User: Which surface of the target does this antibody cover? The target is an HTH LytTR-type domain-containing protein from Lactobacillus, and the antibody is shown as its heavy and light variable domains.
Target sequence: MQVEFKQDKQLKEDQLIIKAKKLTPEIEAALAFLEEKMAQKITVYQGSDVIILPLTSILFFETSDRHVWAHDREGSYLVKQTLRQLEANLPSDFDRASKSALVNCRQINAVKRSIMGCELGFTASYKKVFVSRRYYQTLISHLHEMR
Starting template, heavy then light: VH: EVKLHQSGAELVNPGASVKISCKAPGYLARFKAYEWVKQRPGHGLEWIGEIIPSRGKTNYNEKFKDKATFTADTSSNTAYMQLSSLTSDDSAVYYCAKYSLHYWGQGTTVTVSS VL: DIELTQSPSSMYASLGERVTITCKASQDISKYLNWFQQKPGKSPKTLIYHTDSLLDGVPSRFSGSGSGQDYSLIISSLEFEDMGIYYCLQYDSEPETFGGGTKLELK

Structure prediction before any mutation:
């Protein structure tokens, strides 16, 4: 296996690409290792517990009662950043749904329009996030670009 | 220690413009926003605003919205701040930073001559 | 804009002394407050995030506390390298705002 670095100034985000004739167990292990090492993490809090979560597990961040909460499939956790700071520092996979919500676009599996507005559904979760009119077009465009 | 590299000191005439560069190393490129902070000699720190190049978004402190203009070149991991219509009140050290002011540049001194 | 009033504006302290610097906000900022240290000719350095979370590499003699409008930075036993200017910053509301600074000088 050859390892090669190629610079591409047209990229919006860095990519790791393995080119192979077929997917082998060795290549699957290499992908898993790179995913783990490249995975960004966030520190969250539950009571006095400090928990480090992979960003890939986060469905969304949402404000409630002047606090910011990270939501995964299991629960919700206090975050010490504001939504503005999260938006400024997290990968572009995370985008605004409203003034009170920042969603992981990689985790959205449904966009539902209704009389009440627009709702986002997430993979393997009952949780929903409402999309405000201001953010709808930008968010939908972002979702289409990720395909 | 200094993690971001800013362009050098500027001596400029009143009414002119100046453009300060801020280059991030590759390992900081994952933190998308660049933030800008002003420090006048003997004064405290003022948050000027931020640019998030990947989102095409800028957020300015209202106090600086007619003074500062942010741009960026994502291919070179470089952000820029242009200061226009310079006066003596603009003489200061200007810092860029990333990750909620955790990583800082070395500062760029701008001196507006009398 | 949220105003942060630091006290004192400057102080002298001896090595080994306990130092307390306060920062009062014009409104409740819900612990969204950081502390920075700046030495002459250097960029600011973050010491404490979110009232009381020490950053890695910051000596344990530094601690923070507070809630609502009232916040404190404490140096339990002053060392020579702690000389400089200390700033609080609130990030509860835009624009982010800094306190006026506290200059810490050795006797």
């Amino acid at each position: 296996m050859q390892v090669e670095f190629k610079q591409d100034k047209q990229l919006k985000e860095d990519q790791l690409i393995i080119k192979a004739k077929k997917l082998t167990p060795e290549i699957e292990a290499a992908l898993a290792f790179l995913e783990e090492k490249m995975a960004q993490k966030i520190t969250v809090y539950q009571g006095s517990d400090v928990i480090i979560l992979p960003l890939t597990s986060i469905l969304f961040f949402e404000t409630s009662d002047r606090h910011v909460w990270a939501h995964d499939r299991e629960g919700s956790y206090l975050v010490k950043q504001t939504l503005r700071q999260l938006e400024a520092n997290l990968p572009s996979d995370f985008d605004r749904a409203s003034k009170s919500a920042l969603v992981n676009c990689r985790q959205i599996n449904a966009v539902k329009r209704s009389i009440m507005g627009c709702e986002l559904g997430f993979t393997a979760s009952y949780k929903k996030v409402f999309v405000s009119r201001r953010y709808y077009q930008t968010l939908i465009s972002h979702l289409h670009e990720m395909r | 220690e200094v993690k971001l590299h800013q362009s050098g000191a500027e001596l400029v005439n009143p009414g002119a413009s100046v453009k300060i560069s801020c280059k991030a190393p590759g390992y900081l490129a994952r933190f998308k926003a660049y933030e800008w902070v002003k420090q006048r000699p003997g004064h405290g720190l003022e948050w000027i605003g931020e640019i998030i190049p990947s989102r095409g978004k800028t957020n300015y402190n209202e106090k600086f919205k007619d003074k500062a203009t942010f741009t960026a070149d994502t291919s070179s991991n470089t952000a820029y701040m242009q200061l226009s219509s310079l006066t003596s009140d603009d003489s200061a050290v200007y810092y860029c930073a990333k990750y909620s002011l955790h990583y800082w540049g070395q500062g760029t001194t701008v001196t507006v001559s009398s | 804009d949220i105003e942060l009033t630091q006290s004192p504006s400057s102080m002298y302290a001896s090595l080994g002394e306990r130092v307390t610097i306060t920062c009062k906000a014009s409104q409740d900022i819900s612990k969204y407050l950081n502390w920075f240290q700046q030495k002459p000719g250097k960029s600011p350095k973050t010491l404490i995030y979110h009232t009381d979370s020490l950053l890695d590499g910051v000596p344990s003699r530094f601690s923070g506390s507070g809630s609502g409008q009232d916040y404190s930075l404490i140096i339990s036993s002053l060392e020579f390298e702690d000389m400089g200017i200390y700033y609080c910053l609130q990030y509860d509301s835009e624009p982010e705002t800094f306190g006026g600074g506290t200059k810490l000088e050795l006797k």

Advisor: It covers a polar, highly charged surface built from a helix, neighbouring strands and the loops between them. Numbering simply runs along each chain as shown. The light chain lies over a basic stretch of the target: Arg66, Lys80 and Arg84, with Thr82 and Gln85 close by. The heavy chain sits over target Gln85, Glu87, Ala88 and Asn89, and reaches out to Phe94 and Asp95. The structures and all the effects on binding discussed here are computed, read from how a structure prediction model judges the interface; none is measured.

User: Round one pairs heavy Ser100Tyr with light Tyr32Asn. Heavy Ser100, in CDR-H3, packs against target Gln85 and hydrogen-bonds to Asn89. Light Tyr32, in CDR-L1, packs against target Thr82. What does the pair do?

Advisor: It is predicted to be harmless, so the template stays as it was. Heavy Tyr100 spreads over target Gln81, Gln85 and Asn89 but loses the hydrogen bond, while light Asn32 makes only slight contact with Lys80 and Thr82. Probably the larger ring's gains offset the smaller residue's losses, though the pair can't be split.

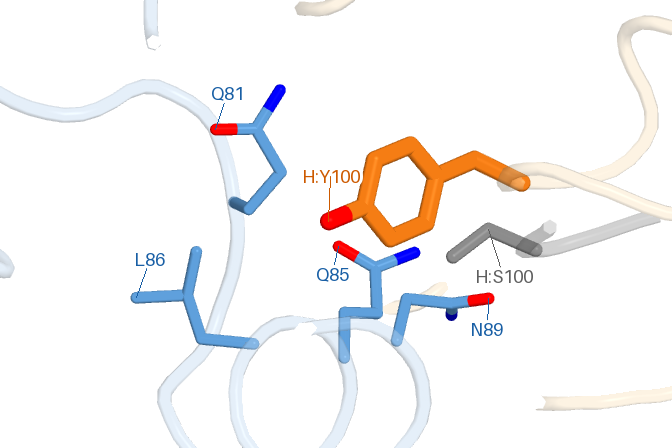
Heavy Ser100Tyr, old side chain gray and new one orange, with target Gln81, Gln85, Leu86 and Asn89 in blue. These views use one predicted model apiece and draw its polar contacts as dashes; a bond that most other predictions lack is treated as absent in the text.

User: Next is light Tyr91Thr, in CDR-L3. The tyrosine side chain hydrogen-bonds to the backbone of target Lys80, and the residue packs against Thr82 and Gln85.

Advisor: This mutation is predicted to be very harmful, and the template keeps Tyr91. Threonine has no dependable contact with the target in the model. The likely reason is size: it is much smaller than tyrosine and has no aromatic ring to cover Thr82 and Gln85.

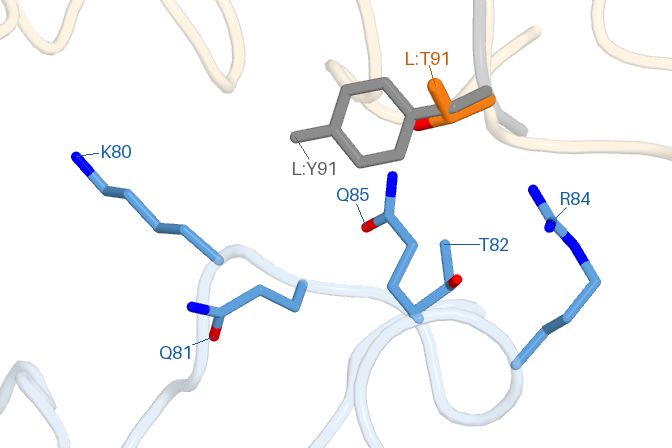
Light Tyr91Thr with target Lys80, Gln81, Thr82, Arg84 and Gln85.

User: What about light Asp28Ser, in CDR-L1? Asp28 makes a hydrogen bond to target Arg66 through its own backbone.

Advisor: Harmful, by the prediction, so Asp28 stays. Ser28 is not placed reliably against the target. Serine also removes a negative charge beside a positively charged arginine, which may be part of the cost.

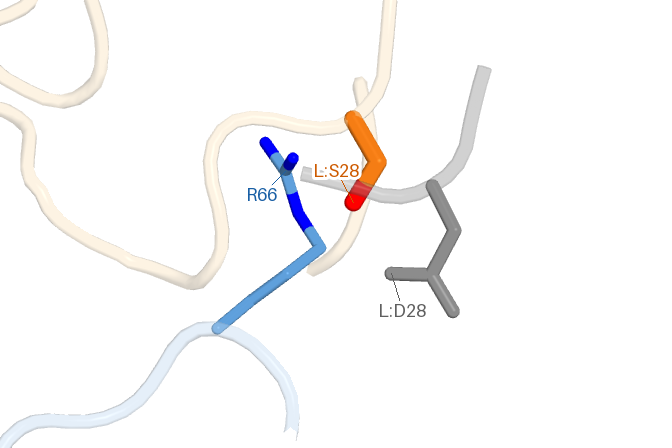
Light Asp28Ser with target Arg66.

User: Now heavy Arg55Asn, in CDR-H2. The arginine packs against target Glu87, forms a salt bridge with Asp95, and its side chain hydrogen-bonds to the backbone of Glu87 and Phe94.

Advisor: Replacing it is predicted to be harmless, and the template is unchanged. Asn55 holds no lasting contact of its own. Nearby, however, heavy Lys32 now packs against target Ala88 and hydrogen-bonds to the backbone of Glu87 and Leu90, which may make up for the loss.

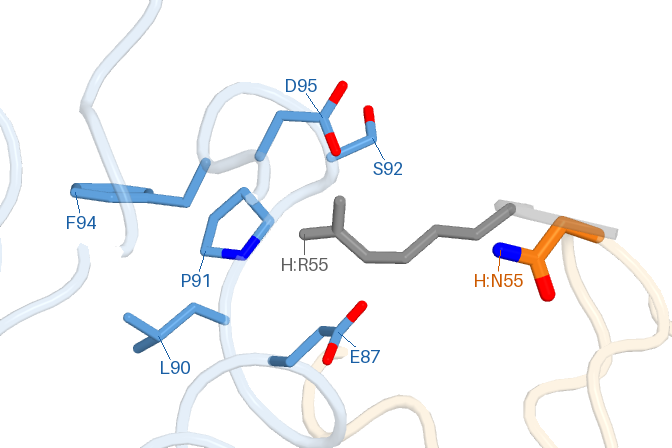
Heavy Arg55Asn with target Glu87, Leu90, Pro91, Ser92, Phe94 and Asp95.

User: Round five is light Ser53Thr, in CDR-L2, where the serine hydrogen-bonds to target Lys80.

Advisor: Here the mutation is predicted to be helpful, and Thr53 joins the template. Threonine keeps the hydrogen bond to Lys80. Elsewhere, light Tyr49 now also packs against target Gln81, while heavy Ser100 no longer packs against Gln85. These contacts don't clearly explain the gain; threonine's slightly larger side chain may simply fill the site better.

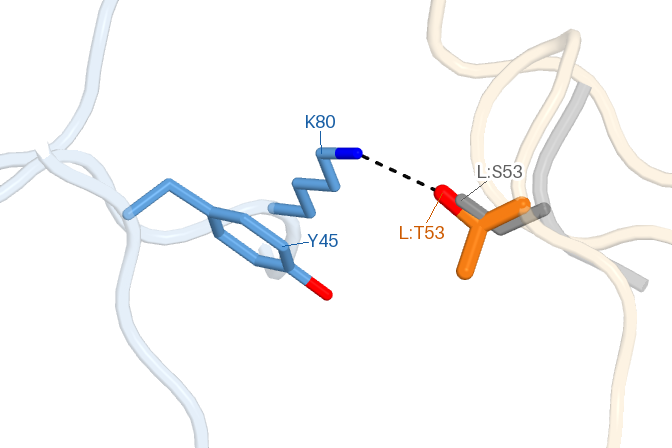
Light Ser53Thr with target Tyr45 and Lys80.

User: From that template, heavy Arg55Tyr comes with light Thr53Glu. Arg55 has the contacts described before, plus a side-chain hydrogen bond to the backbone of target Pro91. Thr53 hydrogen-bonds to Lys80.

Advisor: Together they are predicted to be very harmful, so neither is kept. Heavy Tyr55 retains only a hydrogen bond to the backbone of target Phe94. Light Glu53 packs against Lys80 and forms a salt bridge with it. Heavy Lys32 picks up the same contacts as in the Arg55Asn round, but heavy Arg30 leaves target Gln40 and light Tyr49 leaves Lys80. Losing the salt bridge to Asp95 can't be the whole story, since Asn55 lost it too without harm. The contacts don't show which mutation is to blame.

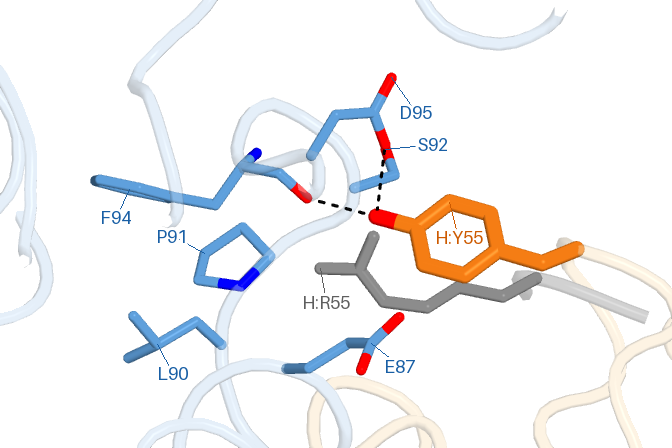
Heavy Arg55Tyr with target Glu87, Leu90, Pro91, Ser92, Phe94 and Asp95.

User: And light Tyr49Phe, in the framework? Tyr49 packs against target Lys80 and Gln81 and hydrogen-bonds to Gln85.

Advisor: It makes no real difference: the change is predicted to be harmless, and the template keeps Tyr49. Phenylalanine still packs against Lys80 and Gln81 but gives up the hydrogen bond. That suggests the aromatic ring matters more here than the hydroxyl.

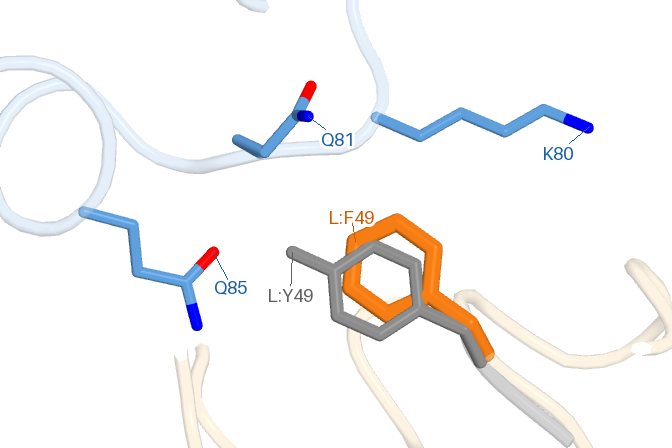
Light Tyr49Phe with target Lys80, Gln81 and Gln85.

User: Round eight joins light Ser30Asn, in CDR-L1, with light Asp92Leu, in CDR-L3. Ser30 hydrogen-bonds to target Arg66, and Asp92 forms a salt bridge with the same arginine.

Advisor: The pair is predicted to be helpful, and both mutations enter the template. Asn30 packs against Arg66 and its side chain hydrogen-bonds to that residue's backbone, whereas Leu92 has no stable target contact. Light Tyr32 loses a hydrogen bond to the backbone of Arg66, and light Tyr49 no longer packs against Gln81. Asparagine, larger than serine and still polar, may account for the gain, but the two were not separated.

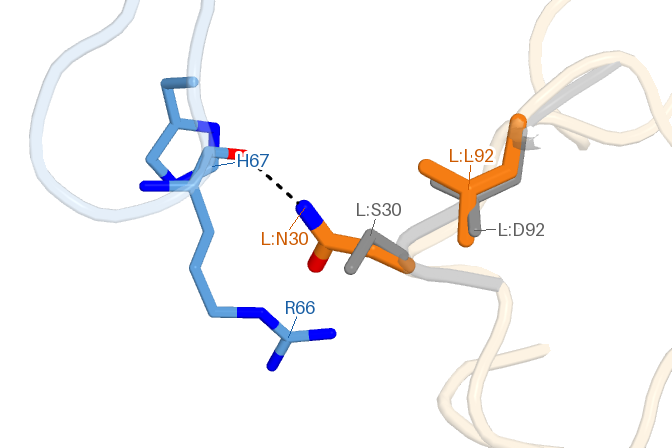
Light Ser30Asn and Asp92Leu with target Arg66 and His67.

User: Back to light Asp28, this time as Asp28Glu. In the current template, Asp28 forms a salt bridge with target Arg66.

Advisor: The longer acid is predicted to be harmful, so aspartate remains. Glu28 packs against Arg66, but the salt bridge is gone from the model. Negative charge alone is apparently not enough; side-chain length seems to matter too.

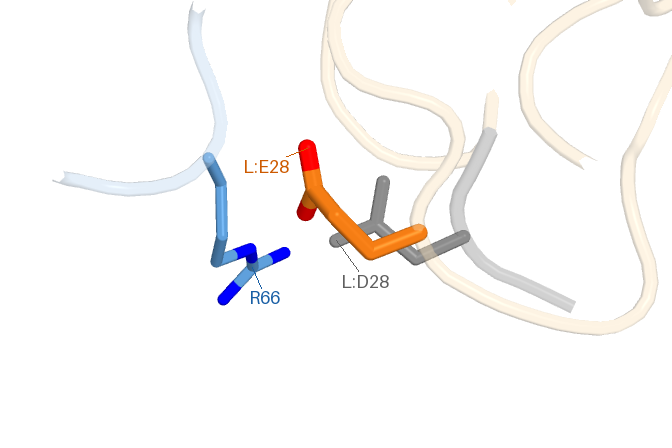
Light Asp28Glu with target Arg66.

User: Then light Thr53Asp with light Glu94Asp. Thr53 hydrogen-bonds to target Lys80; Glu94, in CDR-L3, packs against Arg84 and forms a salt bridge with it.

Advisor: This combination is predicted to be harmful, and the template holds. Asp53 packs against Lys80, forms a salt bridge with it and hydrogen-bonds to target Tyr45. Asp94 keeps its salt bridge to Arg84 without the packing, and the side chain of light Tyr49 gains a hydrogen bond to the backbone of Lys80. On contacts alone this looks no poorer, so they don't explain the result, and this round can't assign it to either mutation.

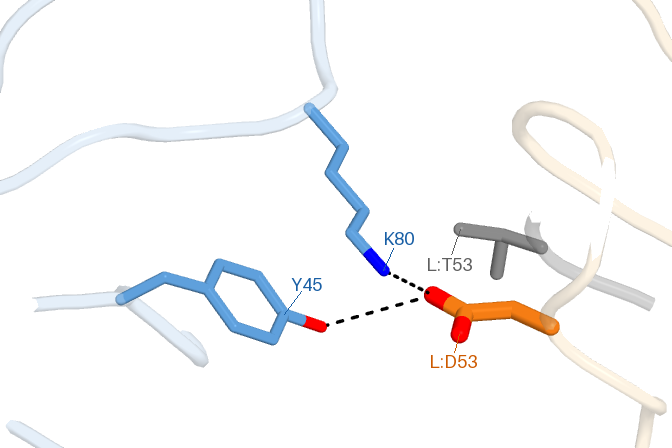
Light Thr53Asp with target Tyr45 and Lys80.

User: Round eleven changes the heavy chain twice, with Ala33Gly in CDR-H1 and Arg55Lys in CDR-H2. Ala33 packs against target Ala88 and shares a backbone-to-backbone hydrogen bond with it. Arg55 packs against Glu87, forms a salt bridge with Asp95, and hydrogen-bonds to the backbone of Glu87, Pro91 and Phe94.

Advisor: As a pair they are predicted to be helpful, and both go into the template. Gly33 keeps the backbone hydrogen bond. Lys55 keeps the packing on Glu87, the salt bridge to Asp95 and the hydrogen bond to the backbone of Phe94. Around them, heavy Phe31 now packs against target Asn89, heavy Lys32 forms a backbone-to-backbone hydrogen bond with Ala88, and heavy Ile52 packs against Glu87. Lysine preserves the positive charge, and the smaller glycine may leave its neighbours room to settle, but the credit can't be divided.

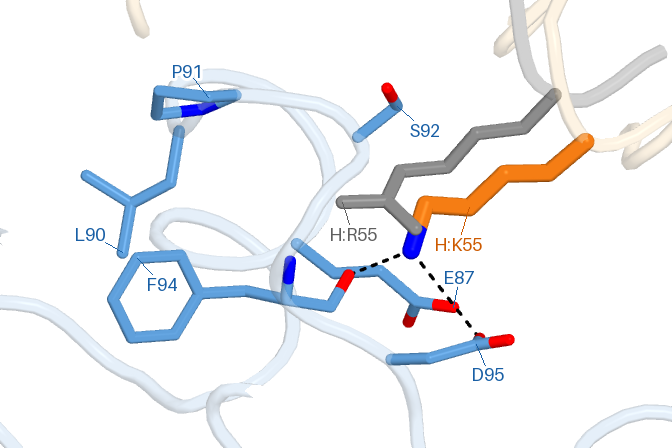
Heavy Arg55Lys with target Glu87, Leu90, Pro91, Ser92, Phe94 and Asp95.

User: Now heavy Tyr99Phe, in CDR-H3, with light His50Phe, in CDR-L2. Tyr99 packs against target Asn89, and His50 packs against Lys80.

Advisor: Both new residues keep the packing of the old ones, yet the pair is predicted to be harmful and is dropped. Heavy Glu35 even gains a salt bridge with target Arg84, light Asn30 a hydrogen bond to His67, and light Tyr32 one to the backbone of Val68; light Tyr49 loses its hydrogen bond to Gln85. The contacts leave the result unexplained. Each mutation does remove a polar group from a polar surface, which may be the cost.

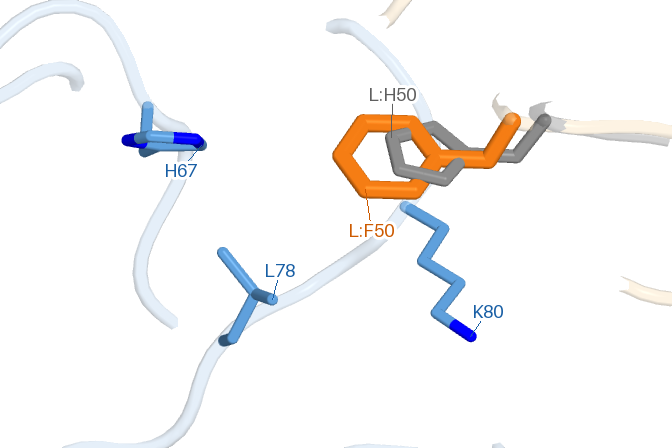
Light His50Phe with target His67, Leu78 and Lys80.

User: How about heavy Phe31Leu with light His50Leu? Phe31 packs against target Asn89, and His50 against Lys80.

Advisor: That pair is predicted to be very harmful, and the template is untouched. Neither leucine settles into a reliable contact. Both mutations swap an aromatic ring for an aliphatic side chain, a plausible shared cause, although their shares are unknown.

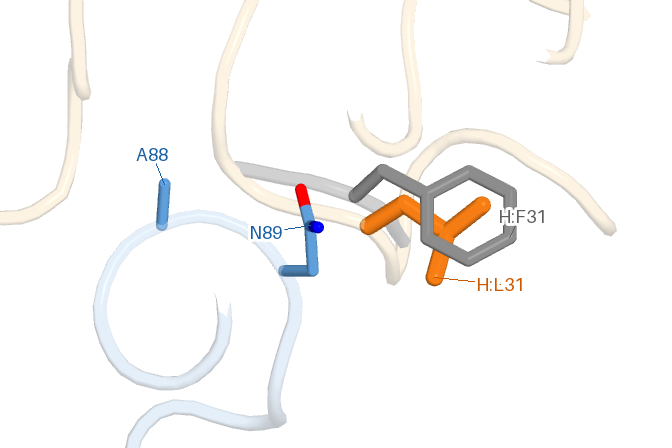
Heavy Phe31Leu with target Ala88 and Asn89.

User: And light His50Thr alone, at the same contact with target Lys80?

Advisor: Still harmful, the prediction says, so His50 stays. Threonine continues to pack against Lys80, so the contact itself isn't lost. Histidine is both aromatic and polar; threonine lacks the ring and phenylalanine the polarity, so the site may favor having both.

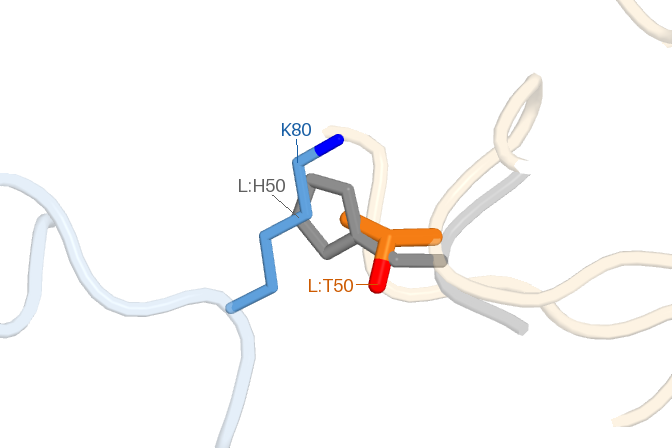
Light His50Thr with target Lys80.

User: What of light Glu94Asp by itself? Glu94 packs against target Arg84 and forms a salt bridge with it.

Advisor: On its own the mutation is predicted to be harmless, and the template keeps Glu94. Asp94 gives up the packing but holds the salt bridge, so the negative charge is probably what counts most.

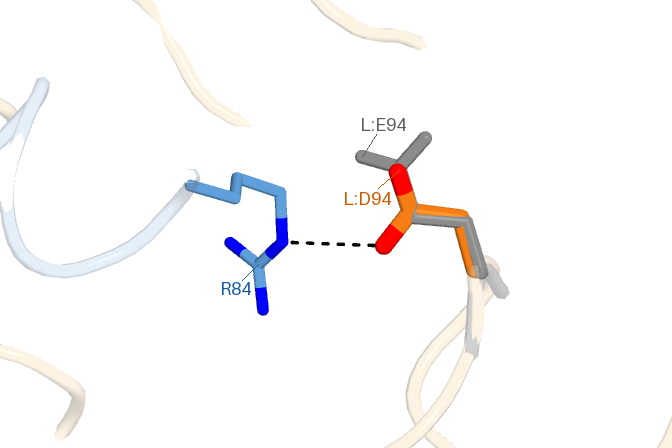
Light Glu94Asp with target Arg84.

User: So which design comes out best, and what does it carry?

Advisor: The best is the template from round eleven, predicted to be far better than the start. It carries heavy Ala33Gly and Arg55Lys, and light Ser30Asn, Ser53Thr and Asp92Leu.
Best design, heavy then light: VH: EVKLHQSGAELVNPGASVKISCKAPGYLARFKGYEWVKQRPGHGLEWIGEIIPSKGKTNYNEKFKDKATFTADTSSNTAYMQLSSLTSDDSAVYYCAKYSLHYWGQGTTVTVSS VL: DIELTQSPSSMYASLGERVTITCKASQDINKYLNWFQQKPGKSPKTLIYHTDTLLDGVPSRFSGSGSGQDYSLIISSLEFEDMGIYYCLQYLSEPETFGGGTKLELK

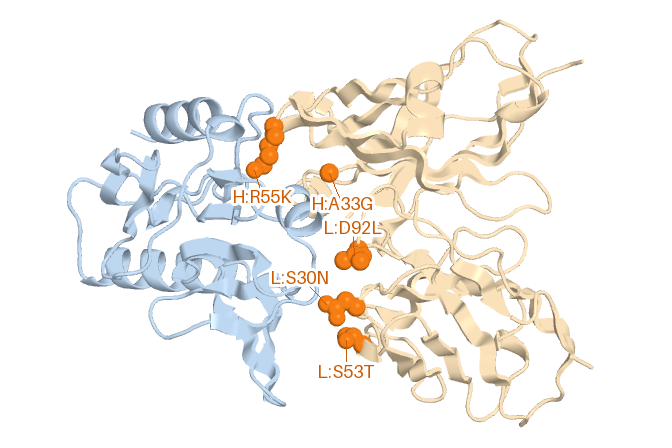
The whole final complex, target pale blue and binder pale orange, with the side chains that differ from the start as orange spheres.

User: What, then, does this target want from a binder?

Advisor: On the light chain, the predictions favor matching the target's basic residues with well-sized partners. Position 91 needs tyrosine's large ring beside Lys80, Thr82 and Gln85. Position 28 wants aspartate facing Arg66; both serine and the longer glutamate are predicted to be harmful. Position 94 needs an acid for Arg84, and either length serves. Position 50 favors histidine over Lys80, position 49 an aromatic ring, and position 53 threonine. Adding an acid at 53 is risky: it gains a salt bridge to Lys80, yet both pairs containing one are predicted to be harmful. Asparagine at 30 looks good against Arg66, but it was only tried alongside leucine at 92.

On the heavy chain, lysine at 55 suits Glu87 and Asp95, and glycine at 33 keeps the backbone link to Ala88, though their benefit is a joint one. Asparagine at 55 was harmless in the starting template, so a positive charge there isn't strictly required, while tyrosine appeared only in a very harmful pair. Phe31 is worth keeping over Asn89: its loss came with that of His50, but the pair is predicted to be worse than His50Thr alone. Heavy Glu50 and Lys57 and light Glu96 also meet charged target residues, but they were never varied, so their importance remains open. What to avoid, above all, is trading a well-placed aromatic for a small or aliphatic side chain, or assuming that an extra salt bridge must help.